The binder covers a mostly helical patch on an ArsR family transcriptional regulator from unclassified Halobacteriales. There, a loop tyrosine sits beside a helix bearing a serine, an isoleucine and several glutamates.

Target sequence: MSDVPEGPIDDVTALVDRNGLVKLFANRVRARVLVTLFYAEEPLTTADIAAHADIYQSAVIEALEAMEPFDIVESTGGEDPAYSIDRSDDLVADIRALAESATDRLYDEAS

Starting minibinder, 84 residues: SPAEREIIREANRFFDAIIGDEFPSVEAARAALERIYRSSAREGLSRRLLRVFVRDAERFAERYPRYAPVLREYAARFRELANQ

In silico complex, binder last:
């Protein structure tokens, strides 16, 4: 695993830009929305998510739309949909494991 | 839709700029809101999204007194558009 690039910076940039991790976690809003849904005991409207995540509502809407291709969030449909995480999904399981691991390391280190 | 997504991104840039105190004046913030309003009207933004903008603008008006008059003005204009 040689991860020291020797080529042009544009080649690495293109790889970064296309990576699914970068797309999924493009900003802190997406992480906050996902974590809010992980802790939710019931489906939440975008207004509910905004309140719990301490983010304005139009940012939540953009995040949910951007995450649609990953198919990890379910919605009730209708004019004011409520959203939940698909707990049976393999990608959701991977994200939950990542979140737990990261949390463990954060609290085991001096920041 | 692509048009709606772009309007949402523009609105988010506006609200982030309020948070970061990045507008040089209230008049600059007003100009940004006017562009968002005109785009929303032109593209026929859904009633749901227009009401989201109303709610966000009203909440920001409560938190950011410097911008409250212009935010309340445009909340009213978005609300009127949503009711058409």
């Amino acid at each position: 695993m040689s991860d020291v690039p020797e080529g042009p910076i544009d080649d690495v940039t293109a790889l970064v830009d296309r990576n699914g991790l970068v797309k999924l976690f493009a900003n802190r809003v997406r992480a906050r929305v996902l974590v809010t849904l992980f802790y939710a005991e019931e489906p939440l409207t975008t207004a509910d998510i905004a309140a719990h995540a301490d983010i304005y509502q139009s940012a939540v809407i953009e995040a949910l739309e951007a995450m649609e291709p990953f198919d990890i969030v379910e919605s009730t449909g209708g004019e004011d949909p409520a959203y939940s995480i698909d707990r049976s999904d393999d990608l959701v399981a991977d994200i939950r494991a990542l979140a737990e691991s990261a949390t463990d390391r954060l609290y085991d280190e001096a920041s | 839709s692509p048009a709606e997504r772009e309007i949402i991104r523009e609105a988010n840039r506006f609200f982030d700029a309020i948070i970061g105190d990045e507008f040089p004046s209230v008049e600059a913030a007003r100009a940004a809101l006017e562009r968002i309003y005109r785009s929303s009207a032109r593209e026929g933004l859904s009633r749901r999204l227009l009401r989201v903008f109303v709610r966000d603008a009203e909440r920001f008006a409560e938190r950011y007194p410097r911008y409250a008059p212009v935010l309340r003005e445009y909340a009213a204009r978005f609300r009127e558009l949503a009711n058409q």

All structures and binding effects here are computed and would need confirming by experiment.

Initially, binder helices 1 and 3 surround target Y56, and helix 3 also lies against target Q57, S58 and I61. Each mutant is made from the baseline, the best design so far. Residues belong to the binder unless marked as the target's.

Problem: What do R9M, I19V and D56N do to the predicted interaction?

Solution: They loosen it, and no reliable pose emerges. In the baseline, R9 and I19 on helix 1 graze target E62 and contact target Y56, respectively. D56 on helix 3 hydrogen-bonds to the backbone of target Q57 and S58. Neutral asparagine may accept those bonds less well, though its effect is not isolated.

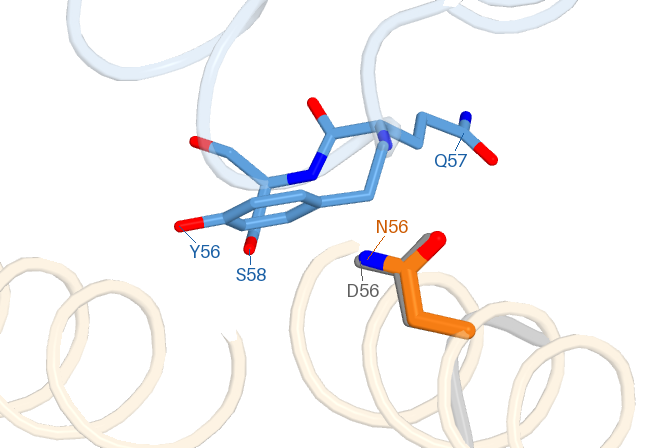
D56N overlaid on the baseline pose near target Y56, Q57 and S58, with the old side chain gray, the new one orange and target residues blue. Dashes in these pictures mark polar contacts in a single prediction; some don't hold up in repeat predictions, and the text doesn't count them.

Problem: Is the L49F, V52M, F60Y mutant predicted to bind less well than the baseline?

Solution: Yes, less well, and its placement is uncertain. On helix 3, L49 brushes target I61, V52 nestles against target Q57, S58 and I61, and F60 meets target Y56. Larger side chains may crowd this face.

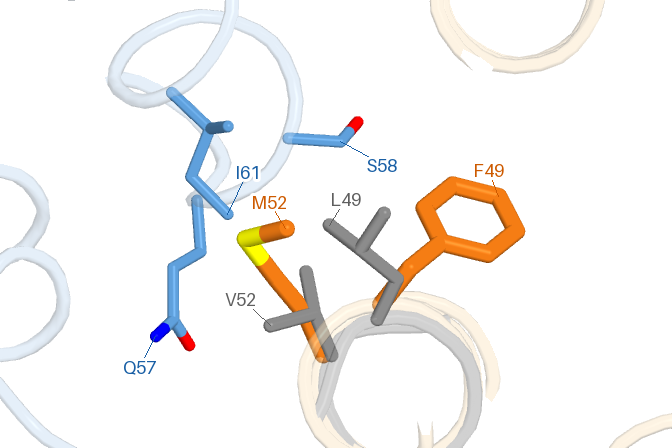
V52M and L49F overlaid on the baseline pose near target Q57, S58 and I61.

Problem: Are A11I and R48Y a help, a hindrance or neither for predicted binding?

Solution: A help, and both carry forward. On helix 3, R48 hydrogen-bonds to the backbone of target E79, whereas Y48 bonds to target T46 and rests on target I61. A ring bearing a hydroxyl plausibly suits this mixed surface. On helix 1, I11 only skims target S58, while N12 gains packing there.

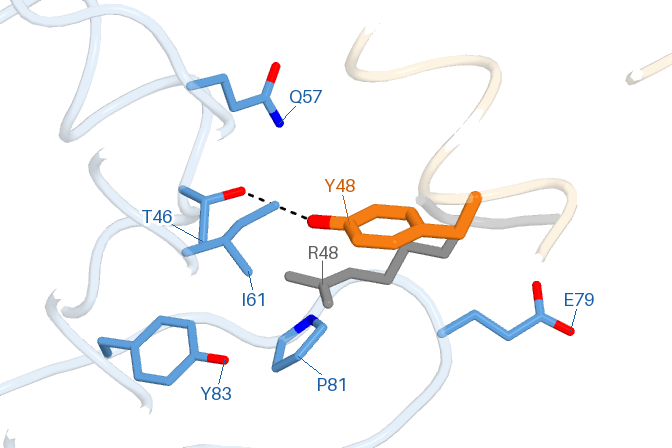
R48Y near target T46, I61, E79 and P81.

Problem: Does the Y48R, F60R mutant outperform the baseline in predicted binding?

Solution: No, it underperforms badly, with no dependable pose. Helix 3 loses the rings that cover target I61 and Y56, and flexible, charged arginines probably replace that packing poorly.

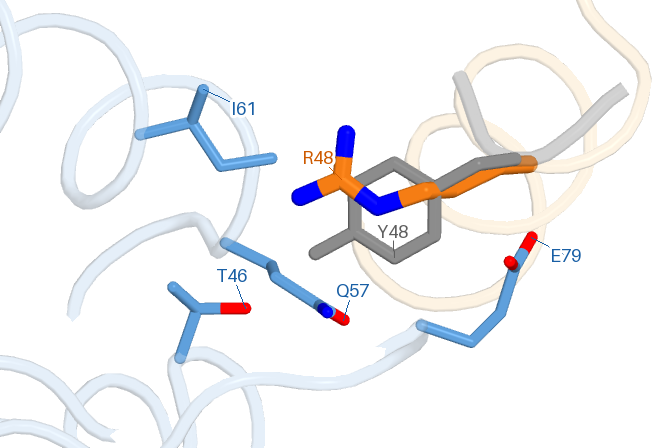
Y48R near target T46, I61 and E79.

Problem: What would you anticipate from I11L and N12H?

Solution: A steep decline in predicted binding. N12 on helix 1 hydrogen-bonds to target Y56, S58 and E62, while I11 makes little contact. Histidine may not fit this network, though the mutant cannot be placed reliably.

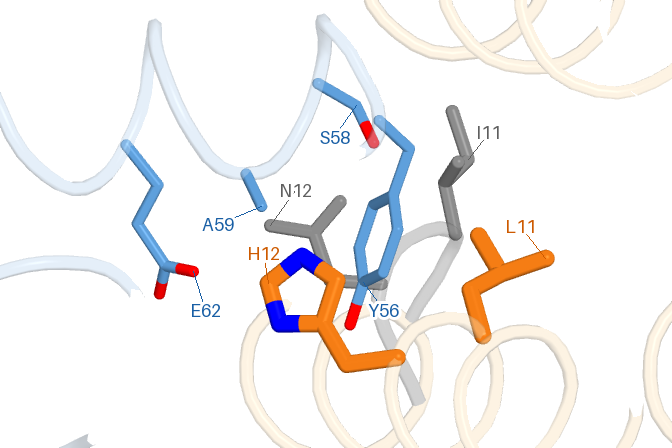
N12H and I11L near target Y56, S58 and E62.

Problem: How do D56E and R59H affect the modelled interaction?

Solution: They loosen it greatly, leaving the pose unresolved. On helix 3, R59 has no stable partner in this baseline, but D56 bonds to the target backbone. Glutamate keeps the charge, yet its extra carbon may misplace the carboxylate.

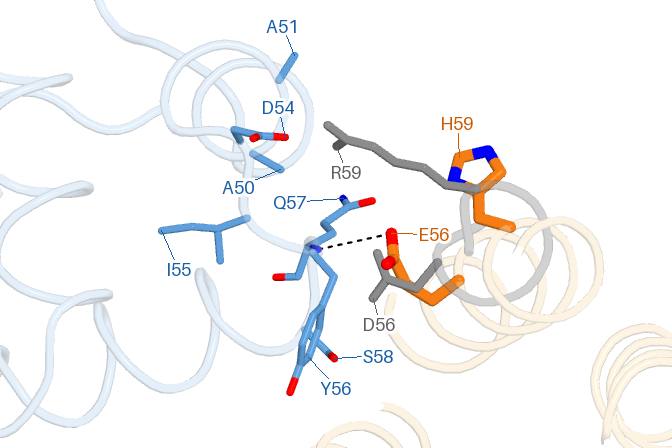
D56E and R59H near target D54, Y56, Q57 and S58.

Problem: Is the I11L, R55Y, R59L mutant expected to bind less well than the baseline?

Solution: Yes, far less well. Helix 3 loses R55, which hydrogen-bonds to target Q57. I11L on helix 1 also appears in an earlier losing mutant, but without a trustworthy pose the cause stays open.

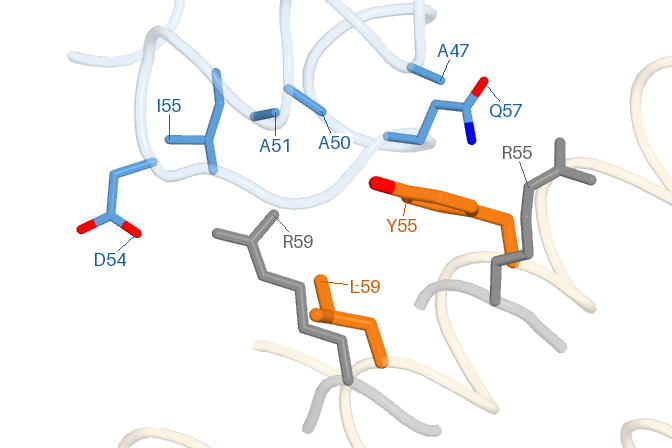
R55Y and R59L near target D54, I55 and Q57.

Problem: What is your verdict on P2R and R55A: help, hindrance or neither?

Solution: A predicted help, and both join the baseline. Position 2 on helix 1 has no lasting contact before or after. On helix 3, A55 merely brushes target Q57, so the R55 hydrogen bond seems dispensable. The contacts do not explain the gain.

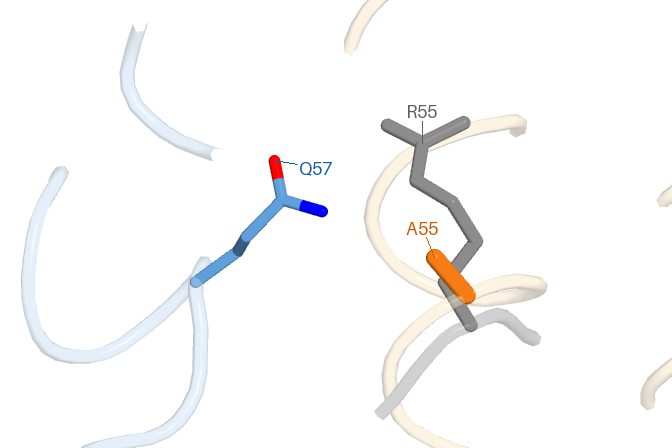
R55A near target Q57.

Problem: Does the E10M, A41V, R59G mutant outperform the baseline in computed binding?

Solution: Yes, and it becomes the baseline. Positions 10 and 41, on helices 1 and 2, make no steady target contact. On helix 3, glycine removes a salt bridge that R59 by now forms with target D54. Again, the contacts offer no reason for the improvement.

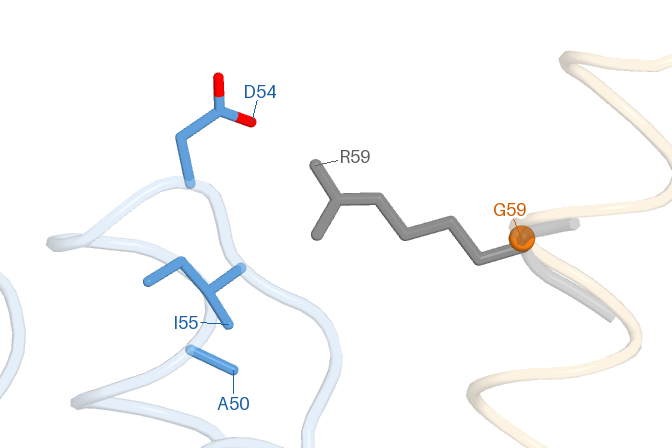
R59G near target A50, D54 and I55.

Problem: If you try I8V, F14V and A57M, what outcome do you expect?

Solution: Better predicted binding, so all three stay. On helix 1, I8 only grazes the target, whereas V8 settles against target I61 and E62. R5 and R13 gain salt bridges to target E68 and E62, respectively, and R9 leans on target E62. The smaller valine may let the helix seat better, although positions 14 and 57 could contribute without contacting the target.

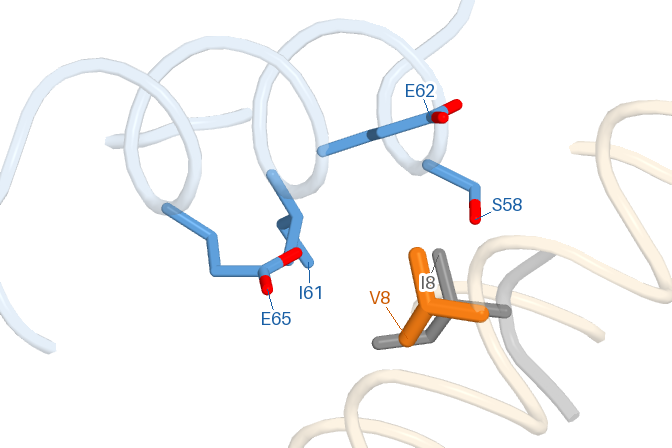
I8V near target S58, I61, E62 and E65.

Problem: What do N12D and Y48F do to the predicted interaction?

Solution: They loosen it sharply. D12 on helix 1 keeps several contacts but puts a negative charge beside target E62, formerly a hydrogen-bond partner. F48 on helix 3 still covers target I61 and P81 but lacks the hydroxyl that bonds to target T46. Both changes plausibly cost something, and I19 also loses contact with target Y56.

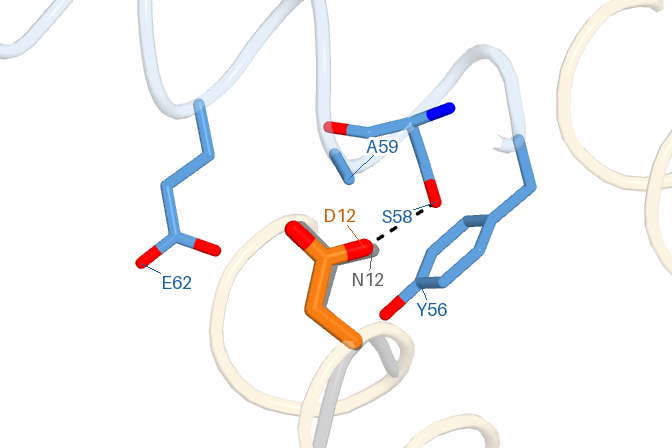
N12D near target Y56, S58 and E62.

Problem: Is the N12M, I19N, F60I mutant predicted to bind less well than the baseline?

Solution: Yes, much less well. M12 lies against target S58, A59 and E62 without any of asparagine's hydrogen bonds. N19 and I60 both let go of target Y56, so its enclosure appears to weaken from both helices.

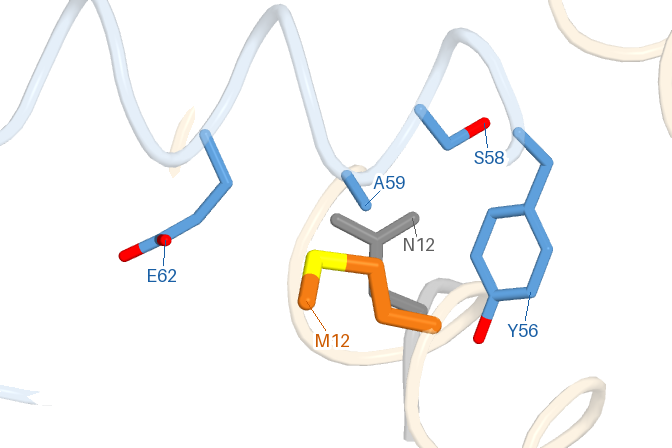
N12M near target Y56, S58, A59 and E62.

Problem: Do R5Q, I11F and F60I help or hinder modelled binding, or neither?

Solution: They hinder it. On helix 1, Q5 keeps contact with target E65 but, being neutral, loses the salt bridge to target E68, while F11 finds no partner. I60 again misses target Y56. A new salt bridge from R63 to target D54 apparently cannot compensate.

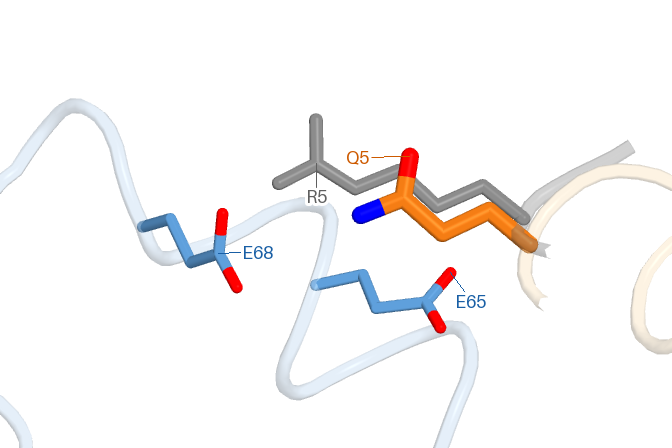
R5Q near target E65 and E68.

Problem: Does the I11A, G44R, F60L mutant outperform the baseline in predicted binding?

Solution: No, it underperforms. A11 gives up a faint contact with target S58, and loop position 44 stays unengaged. Like isoleucine, L60 fails to hold target Y56, suggesting that this helix 3 site needs a ring's reach as well as hydrophobicity.

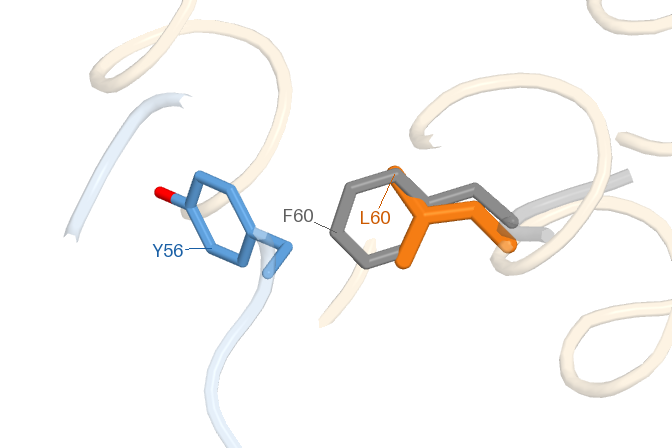
F60L near target Y56.

Problem: What outcome would you anticipate from R13L, F15Q and D56S?

Solution: A large decline in predicted binding, with no credible pose. Helix 1 loses the charge that pairs with target E62 and a ring that flanks target Y56. On helix 3, short, neutral serine may not reproduce the bonds from D56 to the target backbone.

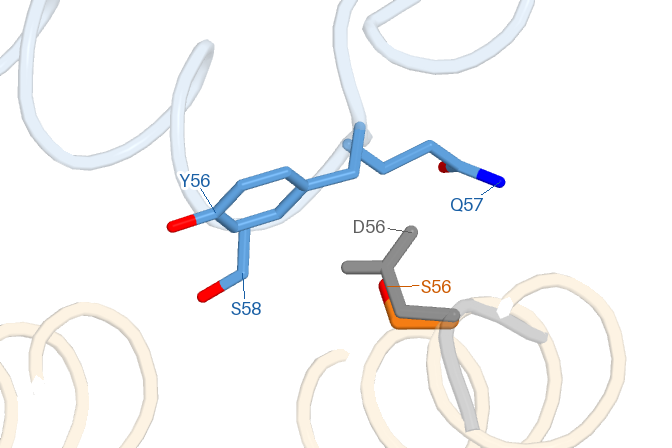
D56S overlaid on the baseline pose near target Y56, Q57 and S58.

Problem: How do V8L, R13K and Y48D change the computed interaction?

Solution: They loosen it severely. On helix 1, L8 still meets target I61 and E62, but K13 loses the salt bridge to target E62 despite staying positive. On helix 3, D48 gives up target T46, I61 and P81 and just skims target E79, probably an unwelcome neighbour for another acid.

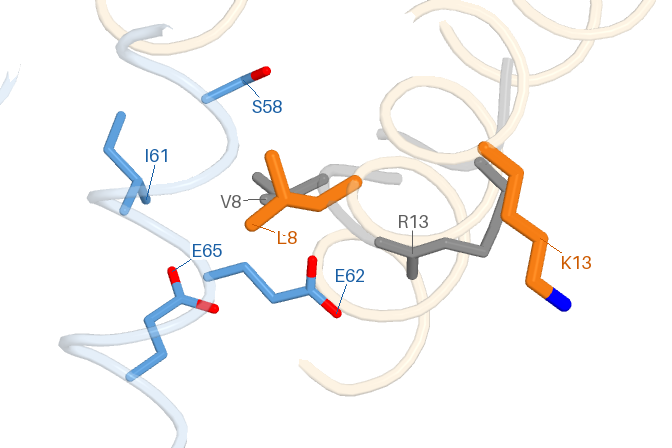
V8L and R13K near target S58, I61 and E62.

Problem: Is the N12Q, L49F mutant expected to bind less well than the baseline?

Solution: Yes, far less well, and no clear pose emerges. Glutamine keeps the amide of N12 on helix 1 but may overshoot target S58 and E62. On helix 3, phenylalanine may be too bulky where L49 rests against target I61.

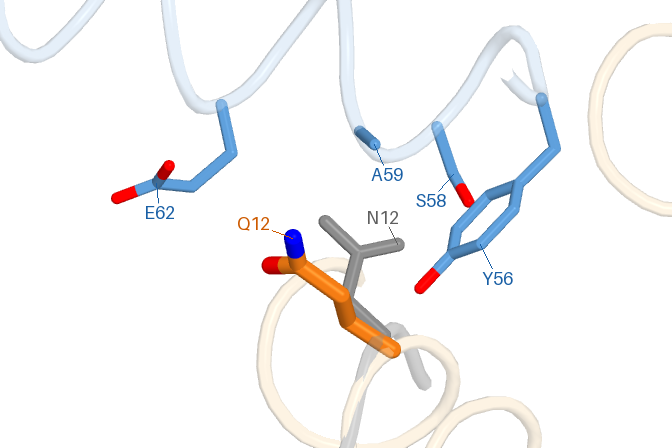
N12Q near target Y56, S58 and E62.

The best design overall carries P2R, I8V, E10M, A11I, F14V, A41V, R48Y, R55A, A57M and R59G, and is predicted to bind far better than the starting design.

Final sequence: SRAEREIVRMINRVFDAIIGDEFPSVEAARAALERIYRSSVREGLSRYLLRVFVADMEGFAERYPRYAPVLREYAARFRELANQ

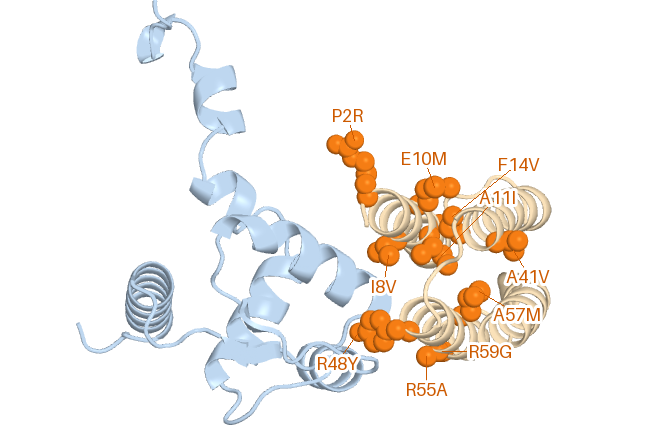
The final complex, with the target pale blue, the binder pale orange and side chains that differ from the start as orange spheres.

Because every mutant combines mutations, preferences at single positions are inferences. The predictions favor enclosing target Y56 with hydrophobic F15, I19 and F60, plus a hydrogen bond from D16. Beside it they favor short polar side chains: neutral N12 for target S58 and E62, and acidic D56 for the backbone of target Q57 and S58. Around target I61 they favor aliphatic V8, L49 and V52, together with Y48, whose hydroxyl reaches target T46. Arginines at 5 and 13 complement target E68 and E62.

The predictions argue against enlarging positions 49 and 52, removing the ring at 48 or 60, placing acids near the target's glutamates, and replacing N12 or D56, even with close chemical relatives.